Biochemist: A methionine sits in a loop of our target, a DUF4440 domain-containing protein from Bacilli, and a helical minibinder is designed to lie against it.

Target: MIDYEILHLKNEYRVNGDYIKVLHPDFREIGASGRMTTMSDYHGLKLPPSDLEVLDYKVTELSEGCRLSTYTLVDKMDGRKTNRSSIWVTYDNDWKMIFHQGTVVN

Starting binder: SFAEALARLTNKQLIRVYTVAMTEYLAKKARVEEAEAAGEEAPPELKAEVERLRRKLAVITRAMYANGISHFGDGEQQ

Structural biologist: Every structure and binding outcome here is computed, not measured. That methionine is the target's M77. Changes are always in the binder, and each mutant is compared with the template, the best design so far.

Biochemist: Binder Y65, on helix 3, rests on target R80, and D74, in the tail loop, hydrogen-bonds to target A32 and S33. Predicted gain, loss or no change from Y65D with D74W?

Structural biologist: Loss. D65 pairs with R80, but W74 enters the target pocket lined by H8, Y19 and Y42, and the pose shifts. It probably displaces binder F72, the previous occupant.

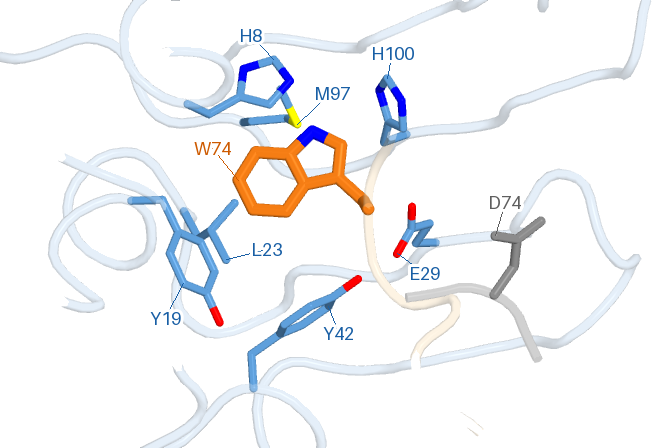
D74W beside target H8, Y19 and Y42, with the old side chain gray, the new orange and the target blue. Here and below, any dashes link polar atoms that lie close in one sampled model; the text goes by what most predictions agree on, which may be fewer bonds.

Biochemist: L57 contacts target M77, while G75 and E76 in the tail graze target R35. Tighter or looser after L57F, G75S and E76D?

Structural biologist: Much looser, by prediction. No reliable pose emerges, so contacts cannot identify the cause.

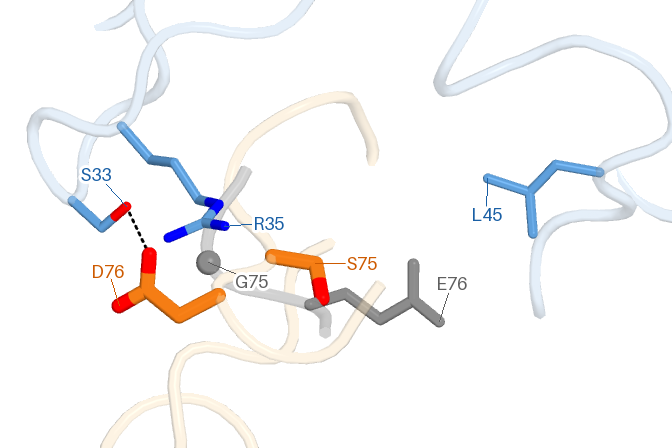
G75S and E76D with target S33, R35 and L45.

Biochemist: T23 brushes target P49, and E76 brushes target R35 and L45. Should T23I with E76A go into affinity maturation?

Structural biologist: Optional; predicted binding seems unaffected. Both remain peripheral, which probably explains it. The template stays.

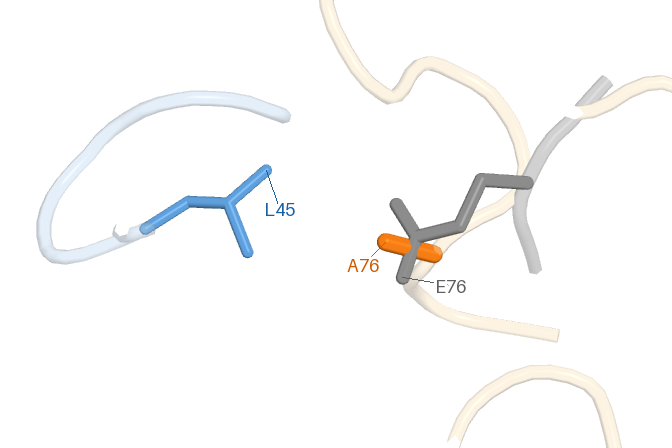
E76A with target L45.

Biochemist: Y25, on helix 2, lies against target M77 and hydrogen-bonds to target D51. Tell me what Y25W does to affinity.

Structural biologist: Lowers it, in the model. Tryptophan touches both but loses the hydrogen bond, and binder R54 loses its own to M77. The larger ring may disturb its neighbours.

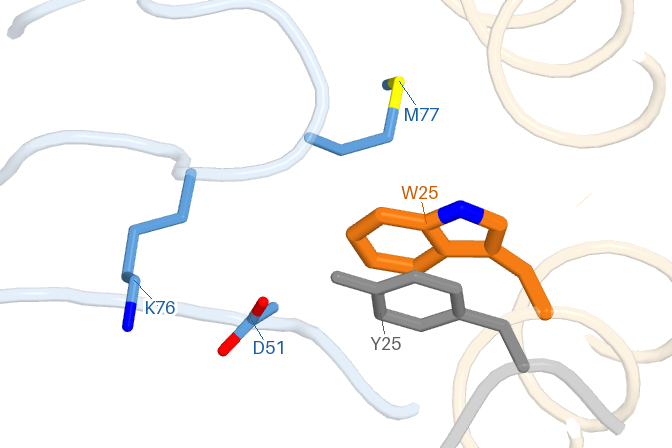
Y25W with target D51, K76 and M77.

Biochemist: R54 packs against target M77 and bonds to its backbone. Gain or loss from R54P?

Structural biologist: A large predicted loss, with no convincing pose. Proline cannot donate that bond and probably distorts helix 3.

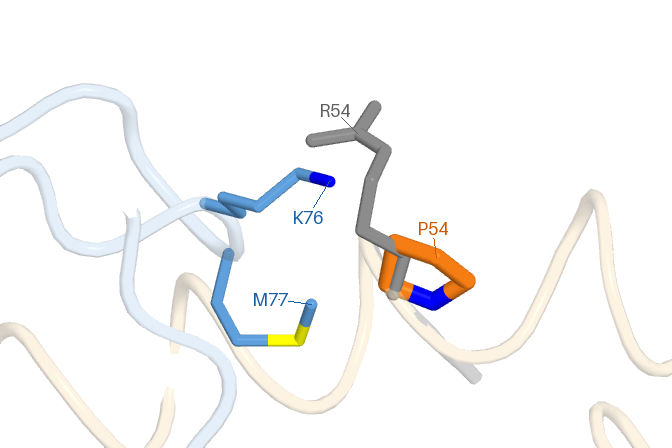
R54P with target K76 and M77.

Biochemist: L26 leans on target D51. Tighter or looser after L26F?

Structural biologist: Looser, as computed. The ring adds contact with target S50, so lost packing doesn't explain it. This polar edge may suit a large hydrophobe poorly.

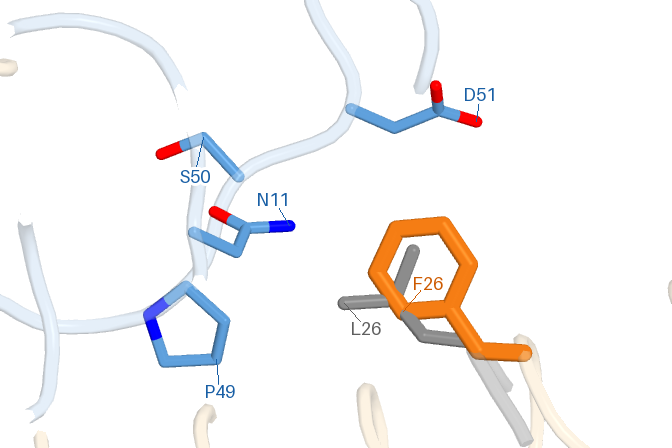
L26F with target P49, S50 and D51.

Biochemist: S70 skims target R84, and F72 fills the pocket of target H8, Y19, F27 and Y42. Should S70D with F72S go forward?

Structural biologist: Yes; they are predicted to boost binding, and become the template. D70 forms a salt bridge with R84 and bonds to target A32's backbone, while S72 gives up the pocket for target L52. The charge pair plausibly helps, though the changes come together.

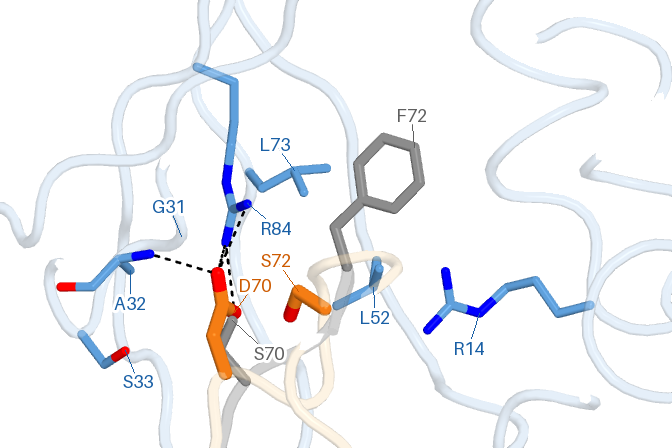
S70D and F72S with target A32, L52 and R84.

Biochemist: Y65 rests on target R80. Tell me what Y65H does to affinity.

Structural biologist: Raises it, by prediction, so H65 joins the template. It keeps R80, touches target D75 and hydrogen-bonds to target D78. Binder T61 and R62 also reach D78, and D70 pairs with R80. The smaller, polar ring probably lets helix 3 settle against this acidic patch.

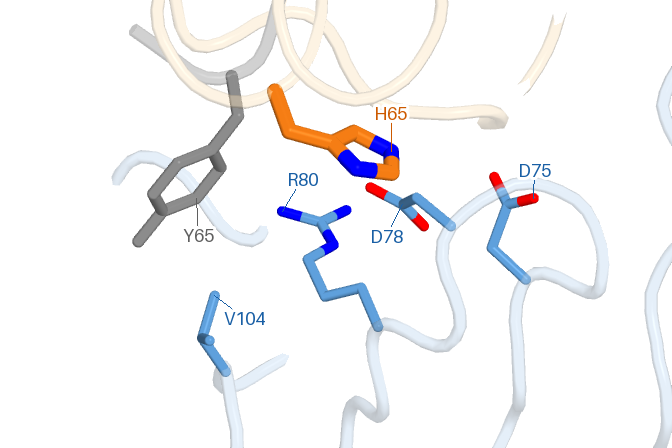
Y65H with target D75, D78 and R80.

Biochemist: H65 holds that patch, D74 now engages target S33 and R35, and Q77 bonds to target D41. Gain or loss from H65Y, D74S and Q77E?

Structural biologist: A predicted loss, with a shifted pose. Y65 keeps only R80, S74 turns toward target E29, and E77 loses D41. Surrendering several polar contacts is the likely cost.

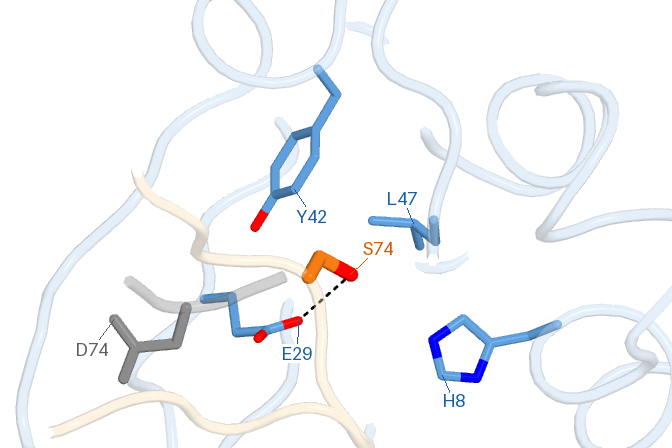
D74S with target H8, E29 and Y42.

Biochemist: M22 spans target P49, S50 and M77, and D70 pairs with target R80 and R84. Tighter or looser after M22G with D70N?

Structural biologist: Far looser in the model, and the binder moves. Glycine strips away packing and asparagine forfeits the salt bridges; either could be responsible.

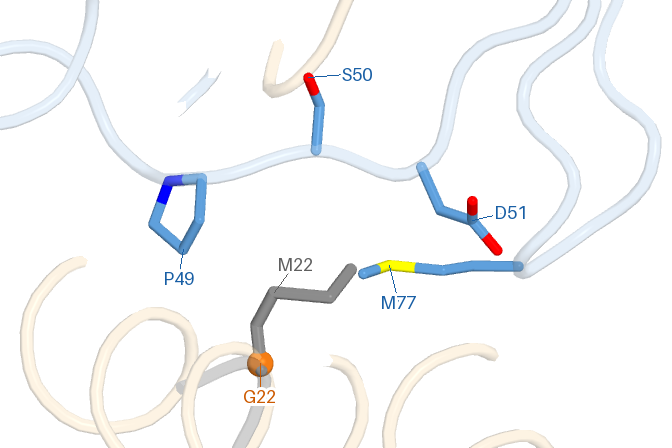
M22G with target P49, S50 and M77.

Biochemist: Y25 and T61 both touch target M77, and T61 also meets target D78. Should Y25F with T61F go forward?

Structural biologist: No; they seem to undermine predicted binding badly, leaving no trustworthy pose. A ring at 61 may be too bulky, but neither change is isolated.

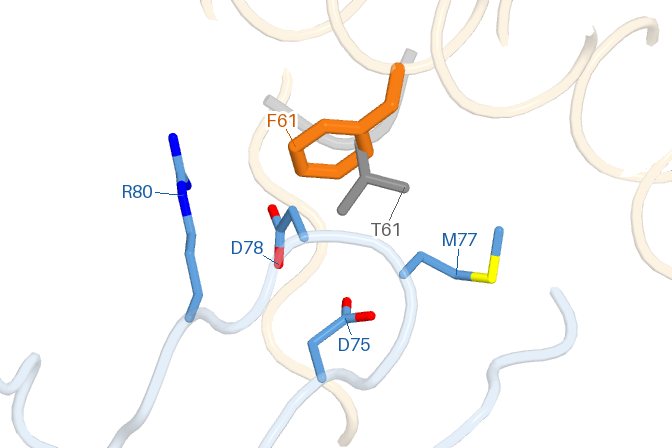
T61F with target M77, D78 and R80.

Biochemist: S72 now hydrogen-bonds to target E29 and Y42. Tell me what S72F does to affinity.

Structural biologist: Leaves it about unchanged, as computed, so serine stays. Phenylalanine refills the pocket, but its packing may only offset the lost bonds. That hints that S70D drives the earlier gain.

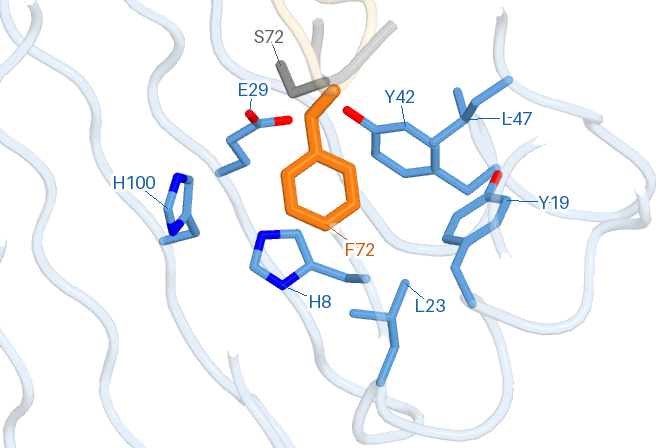
S72F with target H8, Y19, E29 and Y42.

Biochemist: D74 bonds to target S33 and pairs with target R35. Gain or loss from D74Y alone?

Structural biologist: A predicted loss. Tyrosine enters the pocket and bonds to target H8, but the pose shifts and H65 loses target D75 and D78. Abandoning S33 and R35 apparently costs more than the pocket repays.

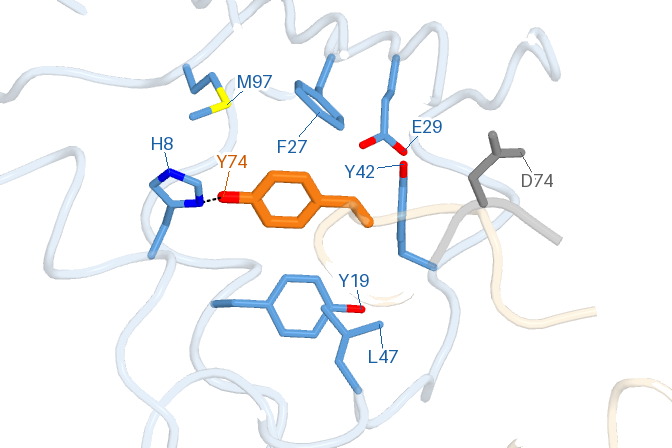
D74Y with target H8, Y19, F27 and Y42.

Biochemist: A58 hardly reaches target M77 and D78, and D74 holds target S33 and R35. Tighter or looser after A58L with D74N?

Structural biologist: Much looser, by prediction. L58 meets M77 and D78, but binder T61 loses both, and N74 swings to target H8 in a shifted pose. Losing the aspartate is a suspect, though leucine may also crowd the loop.

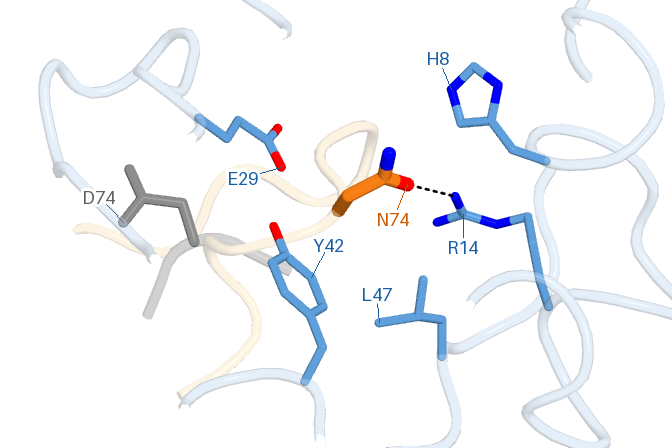
D74N with target H8, E29 and Y42.

Biochemist: H65 contacts target D75, D78 and R80, while G75 grazes target R35. Should H65Y with G75Y go forward?

Structural biologist: No; predicted binding weakens. Y75 finds target L47 and P48, but the pose moves and Y65 keeps only R80. Undoing the helpful histidine probably contributes.

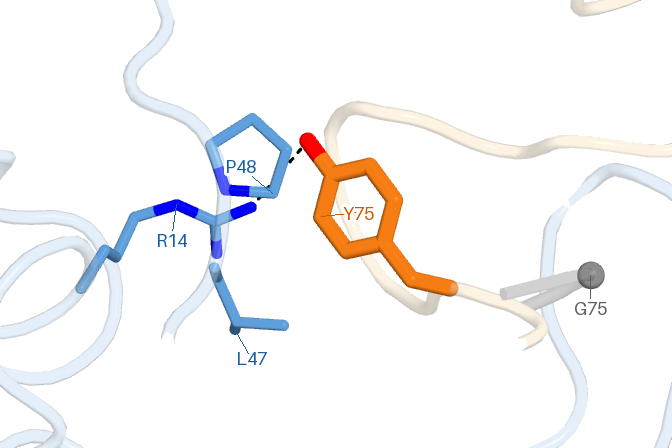
G75Y with target R14, L47 and P48.

Biochemist: A58 skims target M77 and D78, S72 bonds to target E29 and Y42, and E76 grazes target L45. Tell me what A58R, S72F and E76V do to affinity.

Structural biologist: Raise it, in the model, and all enter the template. R58 lies along M77 and D78, F72 fills the pocket, and V76 meets the hydrophobic L45 and P48 of the target. Since S72F alone is neutral, the gain presumably needs one or both of its partners.

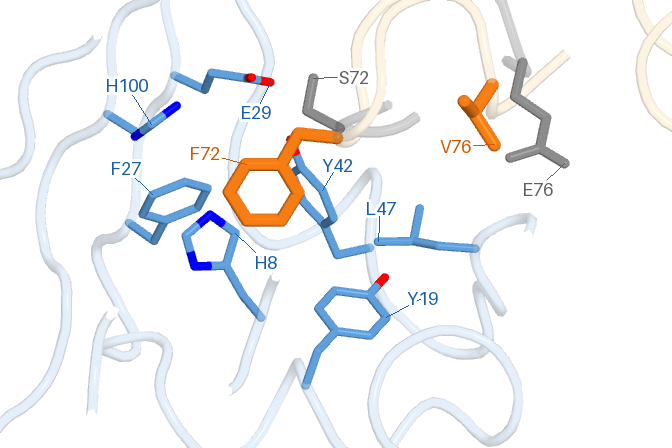
S72F and E76V with target H8, Y19, F27 and Y42.

Biochemist: R31 has no stable target contact, H65 bonds to target D75 and D78, and H71 touches target R14, L52, L73 and R84. Gain or loss from R31Q, H65Y and H71D?

Structural biologist: A large predicted loss. Q31 stays uninvolved, Y65 loses D78, and D71 leaves R84 and lands near the like-charged D75. Repulsion may compound the lost bonds.

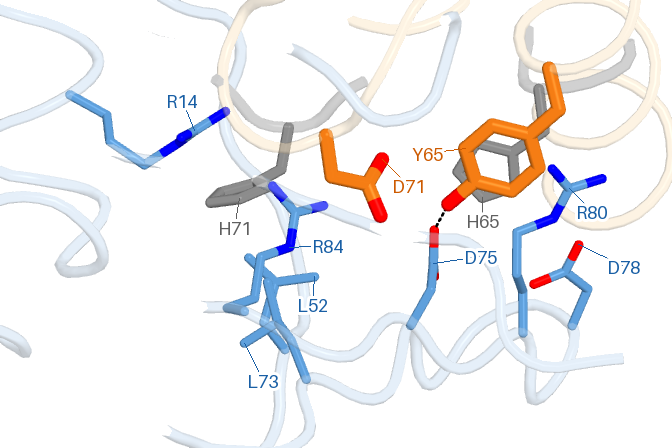
H65Y and H71D with target D75, D78 and R84.

Biochemist: T23 brushes target P49, Y25 contacts target M77, and H71 bonds to target R84. Tighter or looser after T23V, Y25W and H71L?

Structural biologist: Far looser, as computed. V23 stays peripheral, W25 adds target D51, and L71 keeps only a backbone bond to target R14. Y25W is unfavorable alone, and losing histidine's packing and bonding probably adds to that.

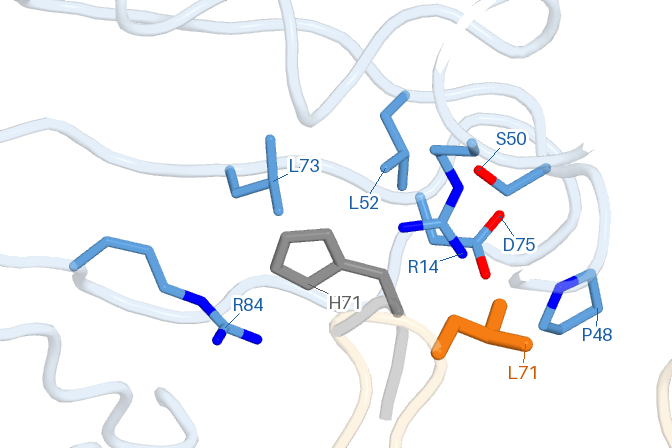
H71L with target R14, L52, L73 and R84.

Biochemist: Y18 lies on target P48 and bonds to target P49's backbone, L57 touches target M77, and F72 occupies the pocket. Should Y18F, L57I and F72H go forward?

Structural biologist: No; predicted binding falls sharply and the pose shifts. F18 loses the bond, I57 keeps M77, and H72 leaves for target D75. Serine is tolerated at 72, so an empty pocket alone seems an insufficient explanation.

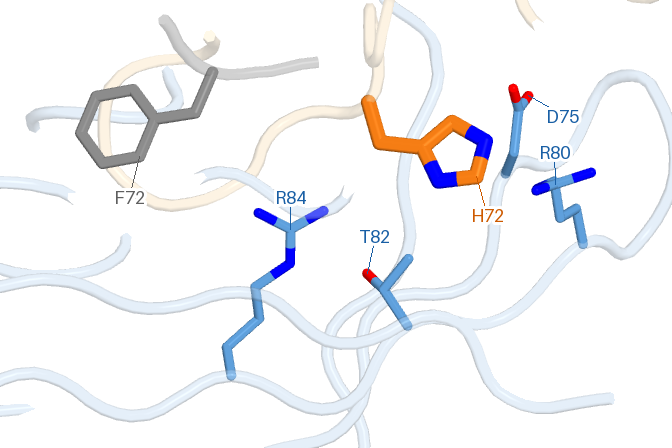
F72H with target D75, R80, T82 and R84.

Biochemist: Which design is best overall?

Structural biologist: The one carrying A58R, Y65H, S70D and E76V, with F72 restored. Its interface is confidently modelled, and its predicted binding is far better than the start's.

Final binder: SFAEALARLTNKQLIRVYTVAMTEYLAKKARVEEAEAAGEEAPPELKAEVERLRRKLRVITRAMHANGIDHFGDGVQQ

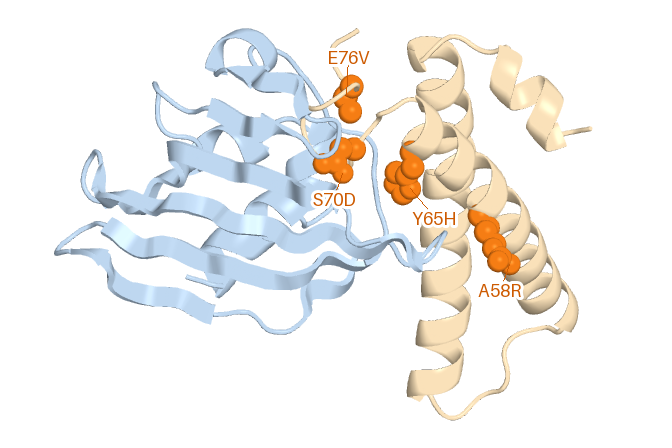
The final complex, target pale blue and binder pale orange, with side chains that differ from the start as orange spheres.

Biochemist: So what does this target want?

Structural biologist: The predictions favor surrounding target M77 with binder M22, Y25, R54, L57, R58 and T61, while Y18 packs and hydrogen-bonds at target P48 and P49. They favor a compact polar ring, H65, against target D75 and D78, and aspartates at 70 and 74 facing the target's arginines: R80 and R84 for the first, R35 for the second. The best design also has H71 beside target R84, F72 in the aromatic pocket and a small hydrophobe at 76, though none is shown to help alone.

They disfavor proline at 54, larger rings at 25 and 26, and replacing H65 or D74. Above all, be wary of filling the pocket from position 74: those extra contacts come with a shifted pose and weaker predicted binding.